# Reshaping an antibody interface on CbiX

The target is the bacterial cobalamin biosynthesis protein CbiX, or possibly one domain of it: MHTEKFLLIVDHGSKRPEAAAFLERLATQVATAKPDWQVRTAHLEICPPDIAEAIDRCVGDGAREIVIQPFFLLPGRHTREDIPAIAEAARVKHANCTIRVGAAIGEDDQMVEILVRRATALLAETS

The starting binder is an antibody Fv with heavy and light variable domains: VH: EVQLVESGGGLVQPGGSLRLSCAASGYTFTRDIMNWVRQAPGKGLEWVGDILFSYDYANYNQNFKDRFTISRDKSKNTAYLQMNSLRAEDTAVYYCARVNVQGKGGRPFAYWGQGTLVTVSS VL: DIQMTQSPSSLSASVGDRVTITCRASESSSGLLLLVANWFQQKPGKAPKLLIYSTSYLASGVPSRFSGSGSGTDFTLTISSLQPEDFATYYCHQQGLFPSAFGQGTKVEIK

A model of the two together, with the target as the first chain:
Amino acid sequence: MHTEKFLLIVDHGSKRPEAAAFLERLATQVATAKPDWQVRTAHLEICPPDIAEAIDRCVGDGAREIVIQPFFLLPGRHTREDIPAIAEAARVKHANCTIRVGAAIGEDDQMVEILVRRATALLAETS
Amino acid sequence: EVQLVESGGGLVQPGGSLRLSCAASGYTFTRDIMNWVRQAPGKGLEWVGDILFSYDYANYNQNFKDRFTISRDKSKNTAYLQMNSLRAEDTAVYYCARVNVQGKGGRPFAYWGQGTLVTVSS
Amino acid sequence: DIQMTQSPSSLSASVGDRVTITCRASESSSGLLLLVANWFQQKPGKAPKLLIYSTSYLASGVPSRFSGSGSGTDFTLTISSLQPEDFATYYCHQQGLFPSAFGQGTKVEIK
């Protein structure tokens, strides 16, 4: 590994193991597409690891730059306030690591393409 | 060093069942996806299914979903393939393969077992 | 879900030849720019060996005469100068978020 780039994908957390399993599979696929990145997962609450713990682990594994991507469709209190506050506390704790927080995943023009593509495929099935 | 060893293959009659095992050594699975891939004699590779080891959550090739079950035992560092209602066309070498691309040095499908032969014949 | 179609199914070539194998993912309409392919070499009686991962990255210990490329649904494995030890069957593989798929294989025979 020649880079210290880490992506931390964060959801709310869930008691249902299917949600955490999905996030792990997603992280694996992102890492497959970007093999020079380290891709990890964390949860805001409910199940481990939480975001602060996951950041600590990333730094312990050599992270010099961490991008936190909220896996939340819509912006809200968690993406605007809670996650940024956790990131700020982590910046204080890990002065040699750059930590950035992205917007909610739904704030992306690709959402339009996803909807059109999925709807188009279903409409084609009505032959 | 990661090593994967399949076992449990053998001769079985049509309609029978077998359970295959894939045991790992030299490494404890954490966030691995363990895959089952088979190869009939003279044929290509066919993905059977996989399991995300941490969460006991499996995905299947639709052709096998009603007859095959993938599971794991964390304490034994082992994944399983339960095959039921076996048919002659299930005769193949069955491989397990690891996917773990997180952390340094990880690569998808870098580690395969040597395979275990299942023969379904009268 | 996704099916992978390789071309050709077999080929015969001389030592030193440039060999190209192609692989196309089926039109299940997943995002085109982030699809990736892995390439495997398999010799008789042996488990598959990873050659190329994530479309273009050379696996550890694989000679530099092997290269991979592609985007969208179209992927290519190239052997720039075929060697006697490259007699094998080659498989493409697409690892997706959903069920993965192997191509049917390309048998490479040395003349």

Residues are numbered sequentially along each chain. Antibody residues are labelled heavy or light, and unlabelled residues belong to the target.

The site follows a helical face from Pro17 to Ala33, through a loop at Pro35, to a strand carrying Gln38 and Arg40. Initially, the heavy chain covers Ala21, Glu24 and Arg25, while the light chain covers Thr32, Ala33 and Pro35. All structures here are computer models, and all effects on binding are predicted from them rather than measured.

## The heavy loops along the helix

The first candidate pairs heavy Val101Thr with light Gly96Met and is predicted to stabilize the complex. In CDR-H3, heavy Val101 rests against Thr28 and Ala31, whereas the similarly sized threonine meets Glu24 and hydrogen-bonds to it. In CDR-L3, light Gly96 only grazes Gln29; methionine bonds to it through the backbone and packs against Thr32 and Ala33. Either the polar pairing or the added packing could explain the gain. This candidate becomes the current lead.

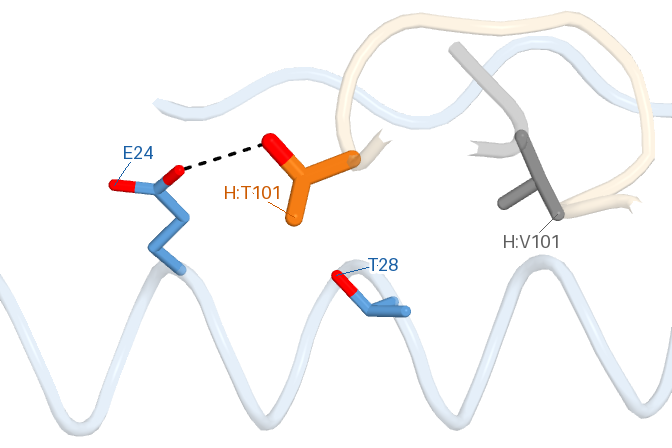
Heavy Val101Thr near Glu24 and Thr28, with the old binder overlaid on the new pose, the old side chain gray, the new one orange and target residues blue. These views use one predicted model apiece and draw its polar contacts as dashes; some don't hold up in repeat predictions, and the text doesn't count them.

Should heavy Leu52Gln and heavy Ser54Arg, both in CDR-H2, be adopted, the target is expected to be held more tightly. Heavy Leu52 packs against Ala21, Glu24 and Arg25. Glutamine keeps the Ala21 and Arg25 packing and adds hydrogen bonds to the Ala21 backbone and to Arg25, so an amide plausibly suits this partly polar patch. Heavy Arg54 gives up serine's bond to Glu24 and only brushes Pro48. Both mutations are carried forward.

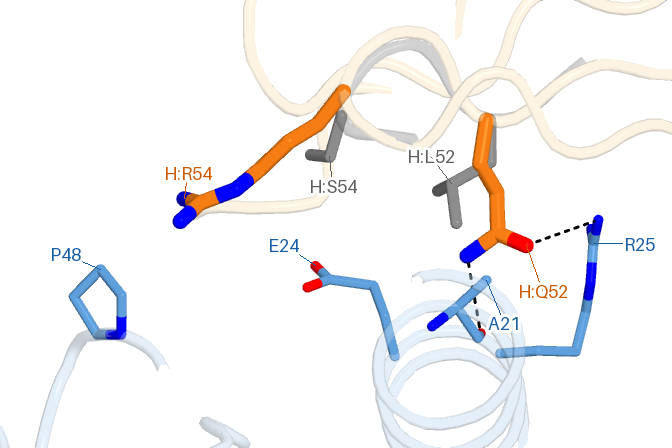
Heavy Leu52Gln and heavy Ser54Arg with Ala21, Glu24, Arg25 and Pro48.

Scoring places the next candidate, heavy Gly106Tyr with light Ser30Tyr, below the current lead in predicted binding. Heavy Gly106 bonds to Thr32 through its backbone; tyrosine also bonds to Thr32 and packs against Thr28, Ala31 and Thr32. Light position 30 stays marginal to Arg117. However, heavy Thr101 loses its bond to Glu24, and heavy Lys104 its salt bridge to Glu4. The ring may gain its contacts at the expense of the rest of CDR-H3.

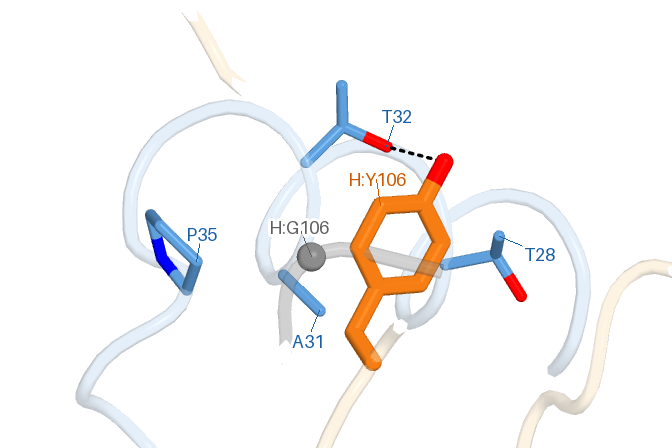
Heavy Gly106Tyr with Thr28, Ala31, Thr32 and Pro35.

## Around Pro35 and the neighboring strand

Introduced into the current lead, heavy Ile33Pro and light Tyr57Lys are a large predicted setback. Heavy Ile33 lies at the fringe of Arg25 and Thr28, and light Tyr57 packs against Pro35. The mutant cannot be placed reliably on the target, so its contacts are unknown. Proline may distort CDR-H1, or lysine may be a poor substitute for an aromatic ring against Pro35.

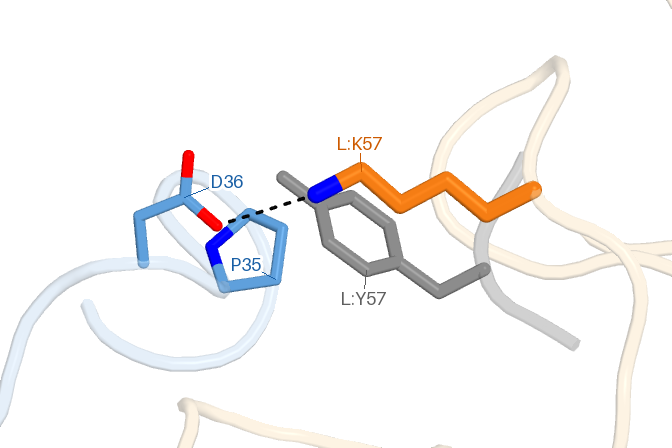
Light Tyr57Lys with Pro35 and Asp36.

Consider heavy Gly103Tyr with heavy Arg107Met, which tends to worsen modelled binding. Tyrosine turns glycine's faint contact with Gln38 into packing and a backbone hydrogen bond. But heavy Arg107 packs against Thr28 and Ala31 and bonds to Thr28 and the Val39 backbone, while methionine finds no stable partner. Heavy Lys104 again loses Glu4. The removal of arginine's hydrogen-bond donors is a plausible cost.

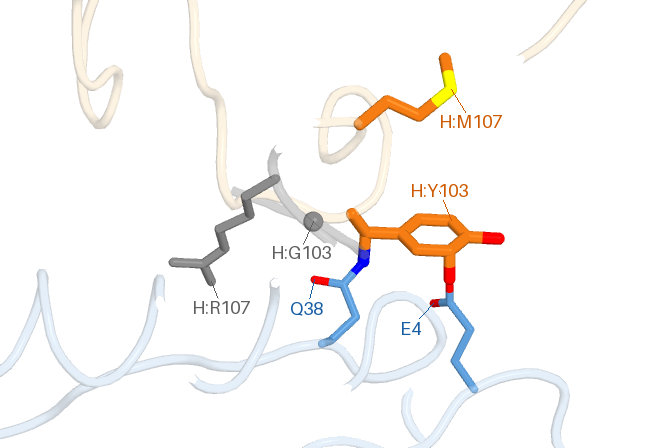
Heavy Arg107Met and heavy Gly103Tyr with Glu4 and Gln38, the old binder overlaid on the new pose.

The computed outcome of heavy Asn59Trp, light Ser29Tyr and light Tyr57Gly is a greatly destabilized complex. Tryptophan packs against Arg25, which asparagine hardly reaches. However, light position 29 loses its backbone bond to Arg117, glycine abandons Pro35, and heavy Gly106 and heavy Arg107 lose bonds to the helix. Both candidates lacking light Tyr57 fare poorly, which suggests that its ring matters, although neither isolates it.

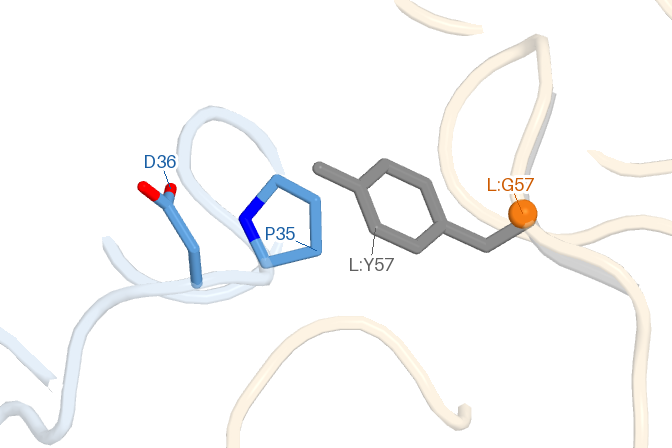
Light Tyr57Gly with Pro35 and Asp36.

Should heavy Arg31Asn and light Ser54Phe be adopted, the predicted hold on the target will be far weaker. Heavy Arg31 only skims Glu24 and Thr41, but light Ser54, in CDR-L2, bonds to the Thr32 backbone and sits against Pro35. No dependable pose emerges for the mutant. Phenylalanine cannot make that bond and may crowd the end of the helix. The current lead is unchanged.

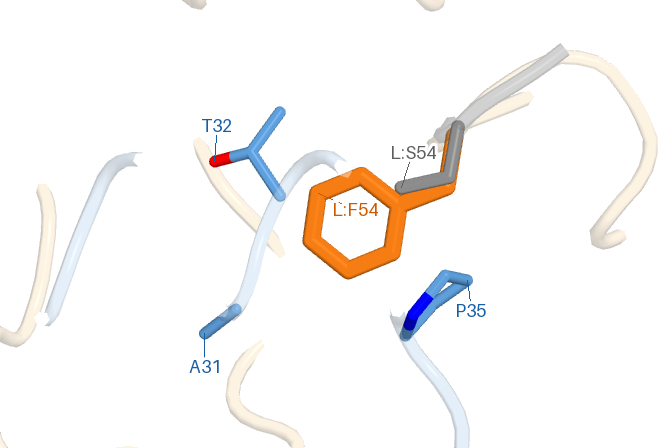
Light Ser54Phe with Ala31, Thr32 and Pro35.

## Around Glu24 and Arg25

Heavy Tyr57Val with light Phe98Leu scores above the current lead in predicted binding. Valine preserves tyrosine's packing on Glu18 and Ala21, so a ring seems unnecessary there. Light Phe98 barely reaches Gln29, whereas leucine settles against Arg25, whose long side chain offers nonpolar surface as well as charge. That contact may account for the gain, and both mutations are kept.

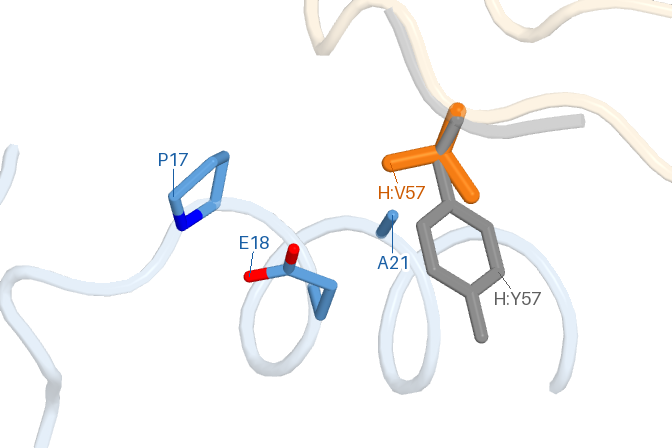
Heavy Tyr57Val with Pro17, Glu18 and Ala21.

Introduced together, heavy Asp50Tyr, light Ser30Asn and light Leu34Phe are a severe setback for computed binding. Heavy Asp50 forms a salt bridge with Arg25. Tyrosine can pack and hydrogen-bond there but offers no countercharge, and heavy Gln52 loses its packing on Arg25. Light position 30 loses a backbone bond to Arg117, while light position 34 remains marginal to Ala33. The missing salt bridge is a likely contributor.

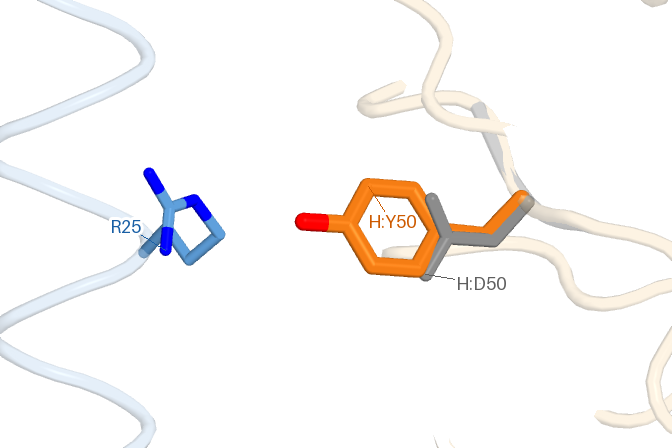
Heavy Asp50Tyr with Arg25.

Consider heavy Arg31Asp with light Leu97Thr, which tends to improve predicted binding. Heavy Arg31 only grazes Glu24, and aspartate puts a like charge near it, which is normally unfavorable. Light position 97 stays at the edge of Gln29. Heavy Gln52 gains a hydrogen bond to Arg25, but the mutated residues' own contacts do not explain the result. This candidate becomes the current lead.

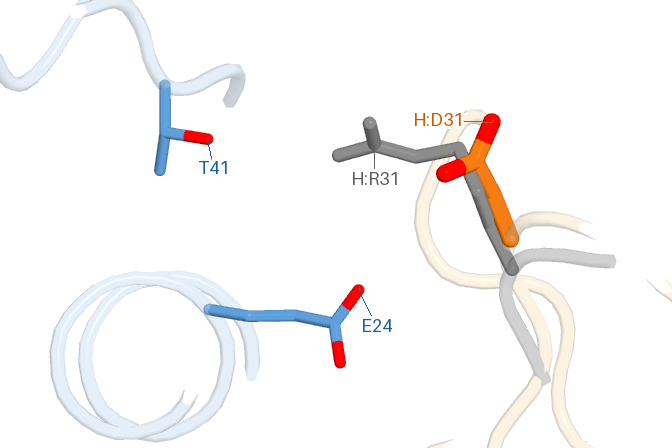
Heavy Arg31Asp with Glu24 and Thr41.

The predicted outcome of heavy Asp50Tyr paired with heavy Gly105Glu is a strong destabilization. This time tyrosine scarcely meets Arg25, and heavy Gln52 loses both its bond and its packing there. Glutamate loses glycine's slight contact with Pro35 and finds no replacement. Heavy Asp50Tyr has now fared badly with different partners, strengthening the inference that Arg25 needs an opposing carboxylate.

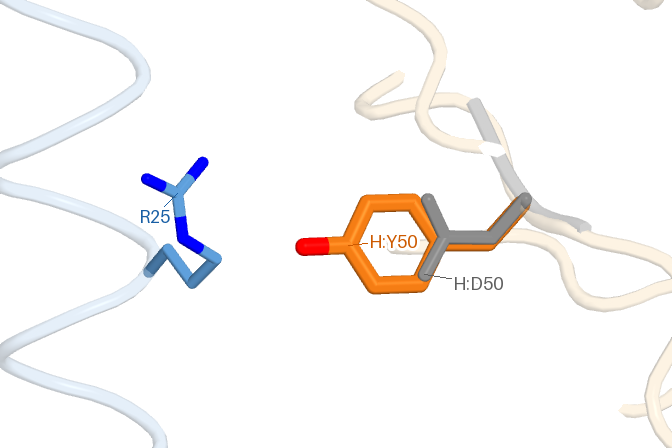
Heavy Asp50Tyr with Arg25.

## Thr32 and its surroundings

Should heavy Met34Ile, light Ala37Val and light Gln95Phe be adopted, the target is predicted to be held more tightly. The first two positions make no lasting target contact before or after, so any effect is probably indirect, through the support of their loops. Light position 95 packs against Thr32 with either side chain, and phenylalanine may suit the threonine's methyl group better. All three enter the current lead.

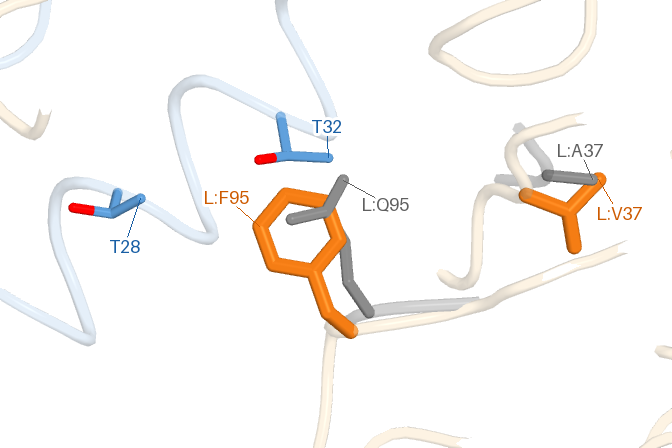
Light Gln95Phe and light Ala37Val with Thr28 and Thr32.

Scoring of heavy Val99Gln with light Phe95Tyr puts predicted binding below that of the current lead. Heavy position 99 remains peripheral to Thr28, with glutamine also brushing Thr32. Tyrosine packs on Thr32 as phenylalanine does, but light Val36 loses Ala33. Both mutations add polar groups without new bonds to the target, which may make them costly to bury.

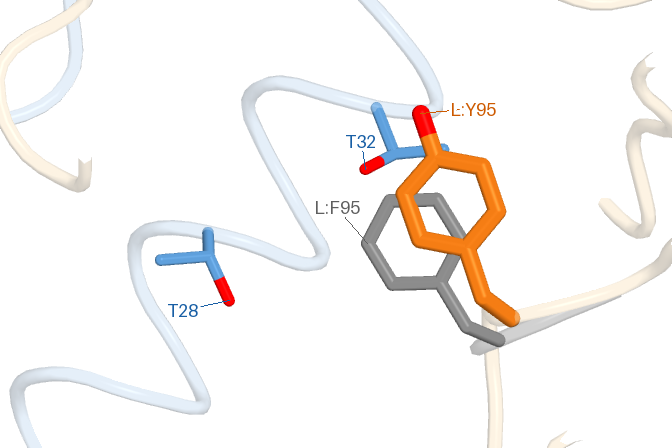
Light Phe95Tyr with Thr28 and Thr32.

Introduced into this binder, heavy Gly103Thr and light Thr97Pro are a setback for modelled binding. Threonine loses glycine's faint contact with Gln38, while proline, like the residue it replaces, only skims Gln29. The larger changes occur nearby: heavy Arg107 picks up Thr28, but heavy Gln102 loses its packing and backbone bond at Arg40. CDR-H3 may need glycine's flexibility, as both candidates that replace heavy Gly103 fall behind.

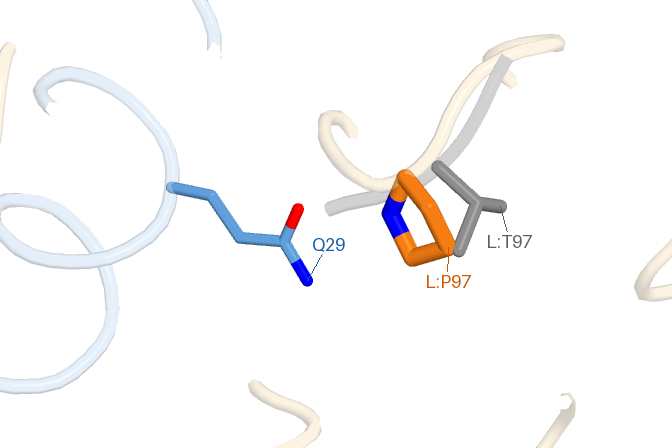
Light Thr97Pro with Gln29.

Consider light Val36Thr with light Ser54Tyr, which tends to weaken predicted binding. Threonine exchanges valine's packing on Thr32 and Ala33 for a bond to the Thr32 backbone. Tyrosine gives up serine's bond to that backbone and packs against Thr32 and Pro35. Meanwhile, light Tyr53 and heavy Arg107 both lose Pro35. As with phenylalanine earlier, a ring at light position 54 may be too bulky.

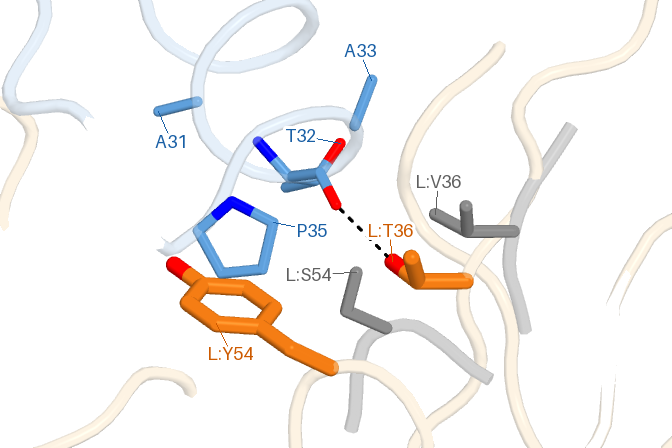
Light Ser54Tyr and light Val36Thr with Ala31, Thr32, Ala33 and Pro35.

## The polar patch beside Ala21

The computed outcome of heavy Gln52Leu with heavy Thr101Ile is a less stable complex. Heavy Gln52 bonds to the Ala21 backbone, Glu24 and Arg25, whereas leucine only packs against Ala21. Isoleucine keeps threonine's packing on Glu24 but cannot hydrogen-bond to it. Contacts from CDR-H3 to Arg40 and Pro35 also disappear. Together with the first two candidates, this suggests that the patch prefers polar partners. Neither mutation is kept.

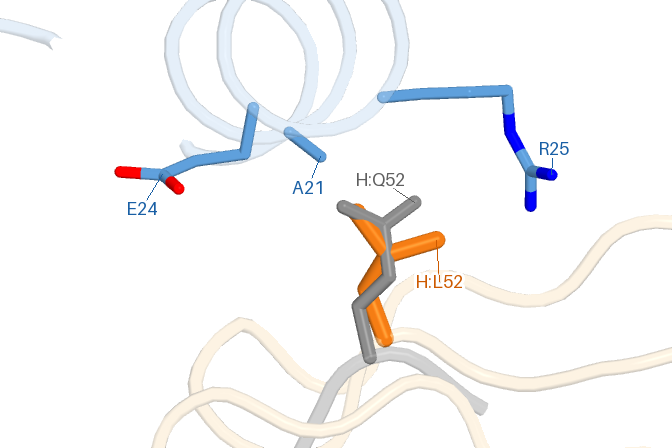
Heavy Gln52Leu with Ala21, Glu24 and Arg25.

## What the target asks of a binder

The best design overall is the current lead formed by adding heavy Met34Ile, light Ala37Val and light Gln95Phe to the earlier gains. Its interface is modelled with confidence, and its predicted binding is far better than that of the starting antibody.

Its sequence is: VH: EVQLVESGGGLVQPGGSLRLSCAASGYTFTDDIINWVRQAPGKGLEWVGDIQFRYDVANYNQNFKDRFTISRDKSKNTAYLQMNSLRAEDTAVYYCARVNTQGKGGRPFAYWGQGTLVTVSS VL: DIQMTQSPSSLSASVGDRVTITCRASESSSGLLLLVVNWFQQKPGKAPKLLIYSTSYLASGVPSRFSGSGSGTDFTLTISSLQPEDFATYYCHQFMTLPSAFGQGTKVEIK

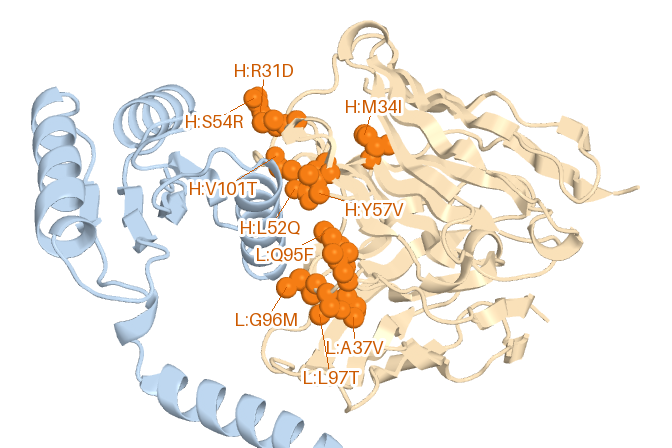
The whole final complex, with the target pale blue, the binder pale orange and side chains that differ from the start as orange spheres.

Because every candidate combines mutations, preferences at single positions remain inferences. Around Glu24 and Arg25, the predictions favor a carboxylate at heavy position 50, an amide at heavy 52 and a small hydroxyl-bearing side chain at heavy 101. Heavy Tyr55, heavy Val57 and light Leu98 supply the surrounding packing.

Toward Thr32 and Ala33, they favor nonpolar side chains such as light Val36, light Phe95 and light Met96. At Pro35, they favor the rings of light Tyr53 and light Tyr57, a small hydrogen-bonding residue at light 54, and heavy Arg107 reaching the target backbone. Heavy Gln102 against Arg40 and heavy Lys104 paired with Asp61 extend the interface.

The predictions argue against removing the countercharge to Arg25, making heavy positions 52 and 101 both hydrophobic, placing a ring at light 54 or stripping it from light 57, and enlarging the glycines of CDR-H3.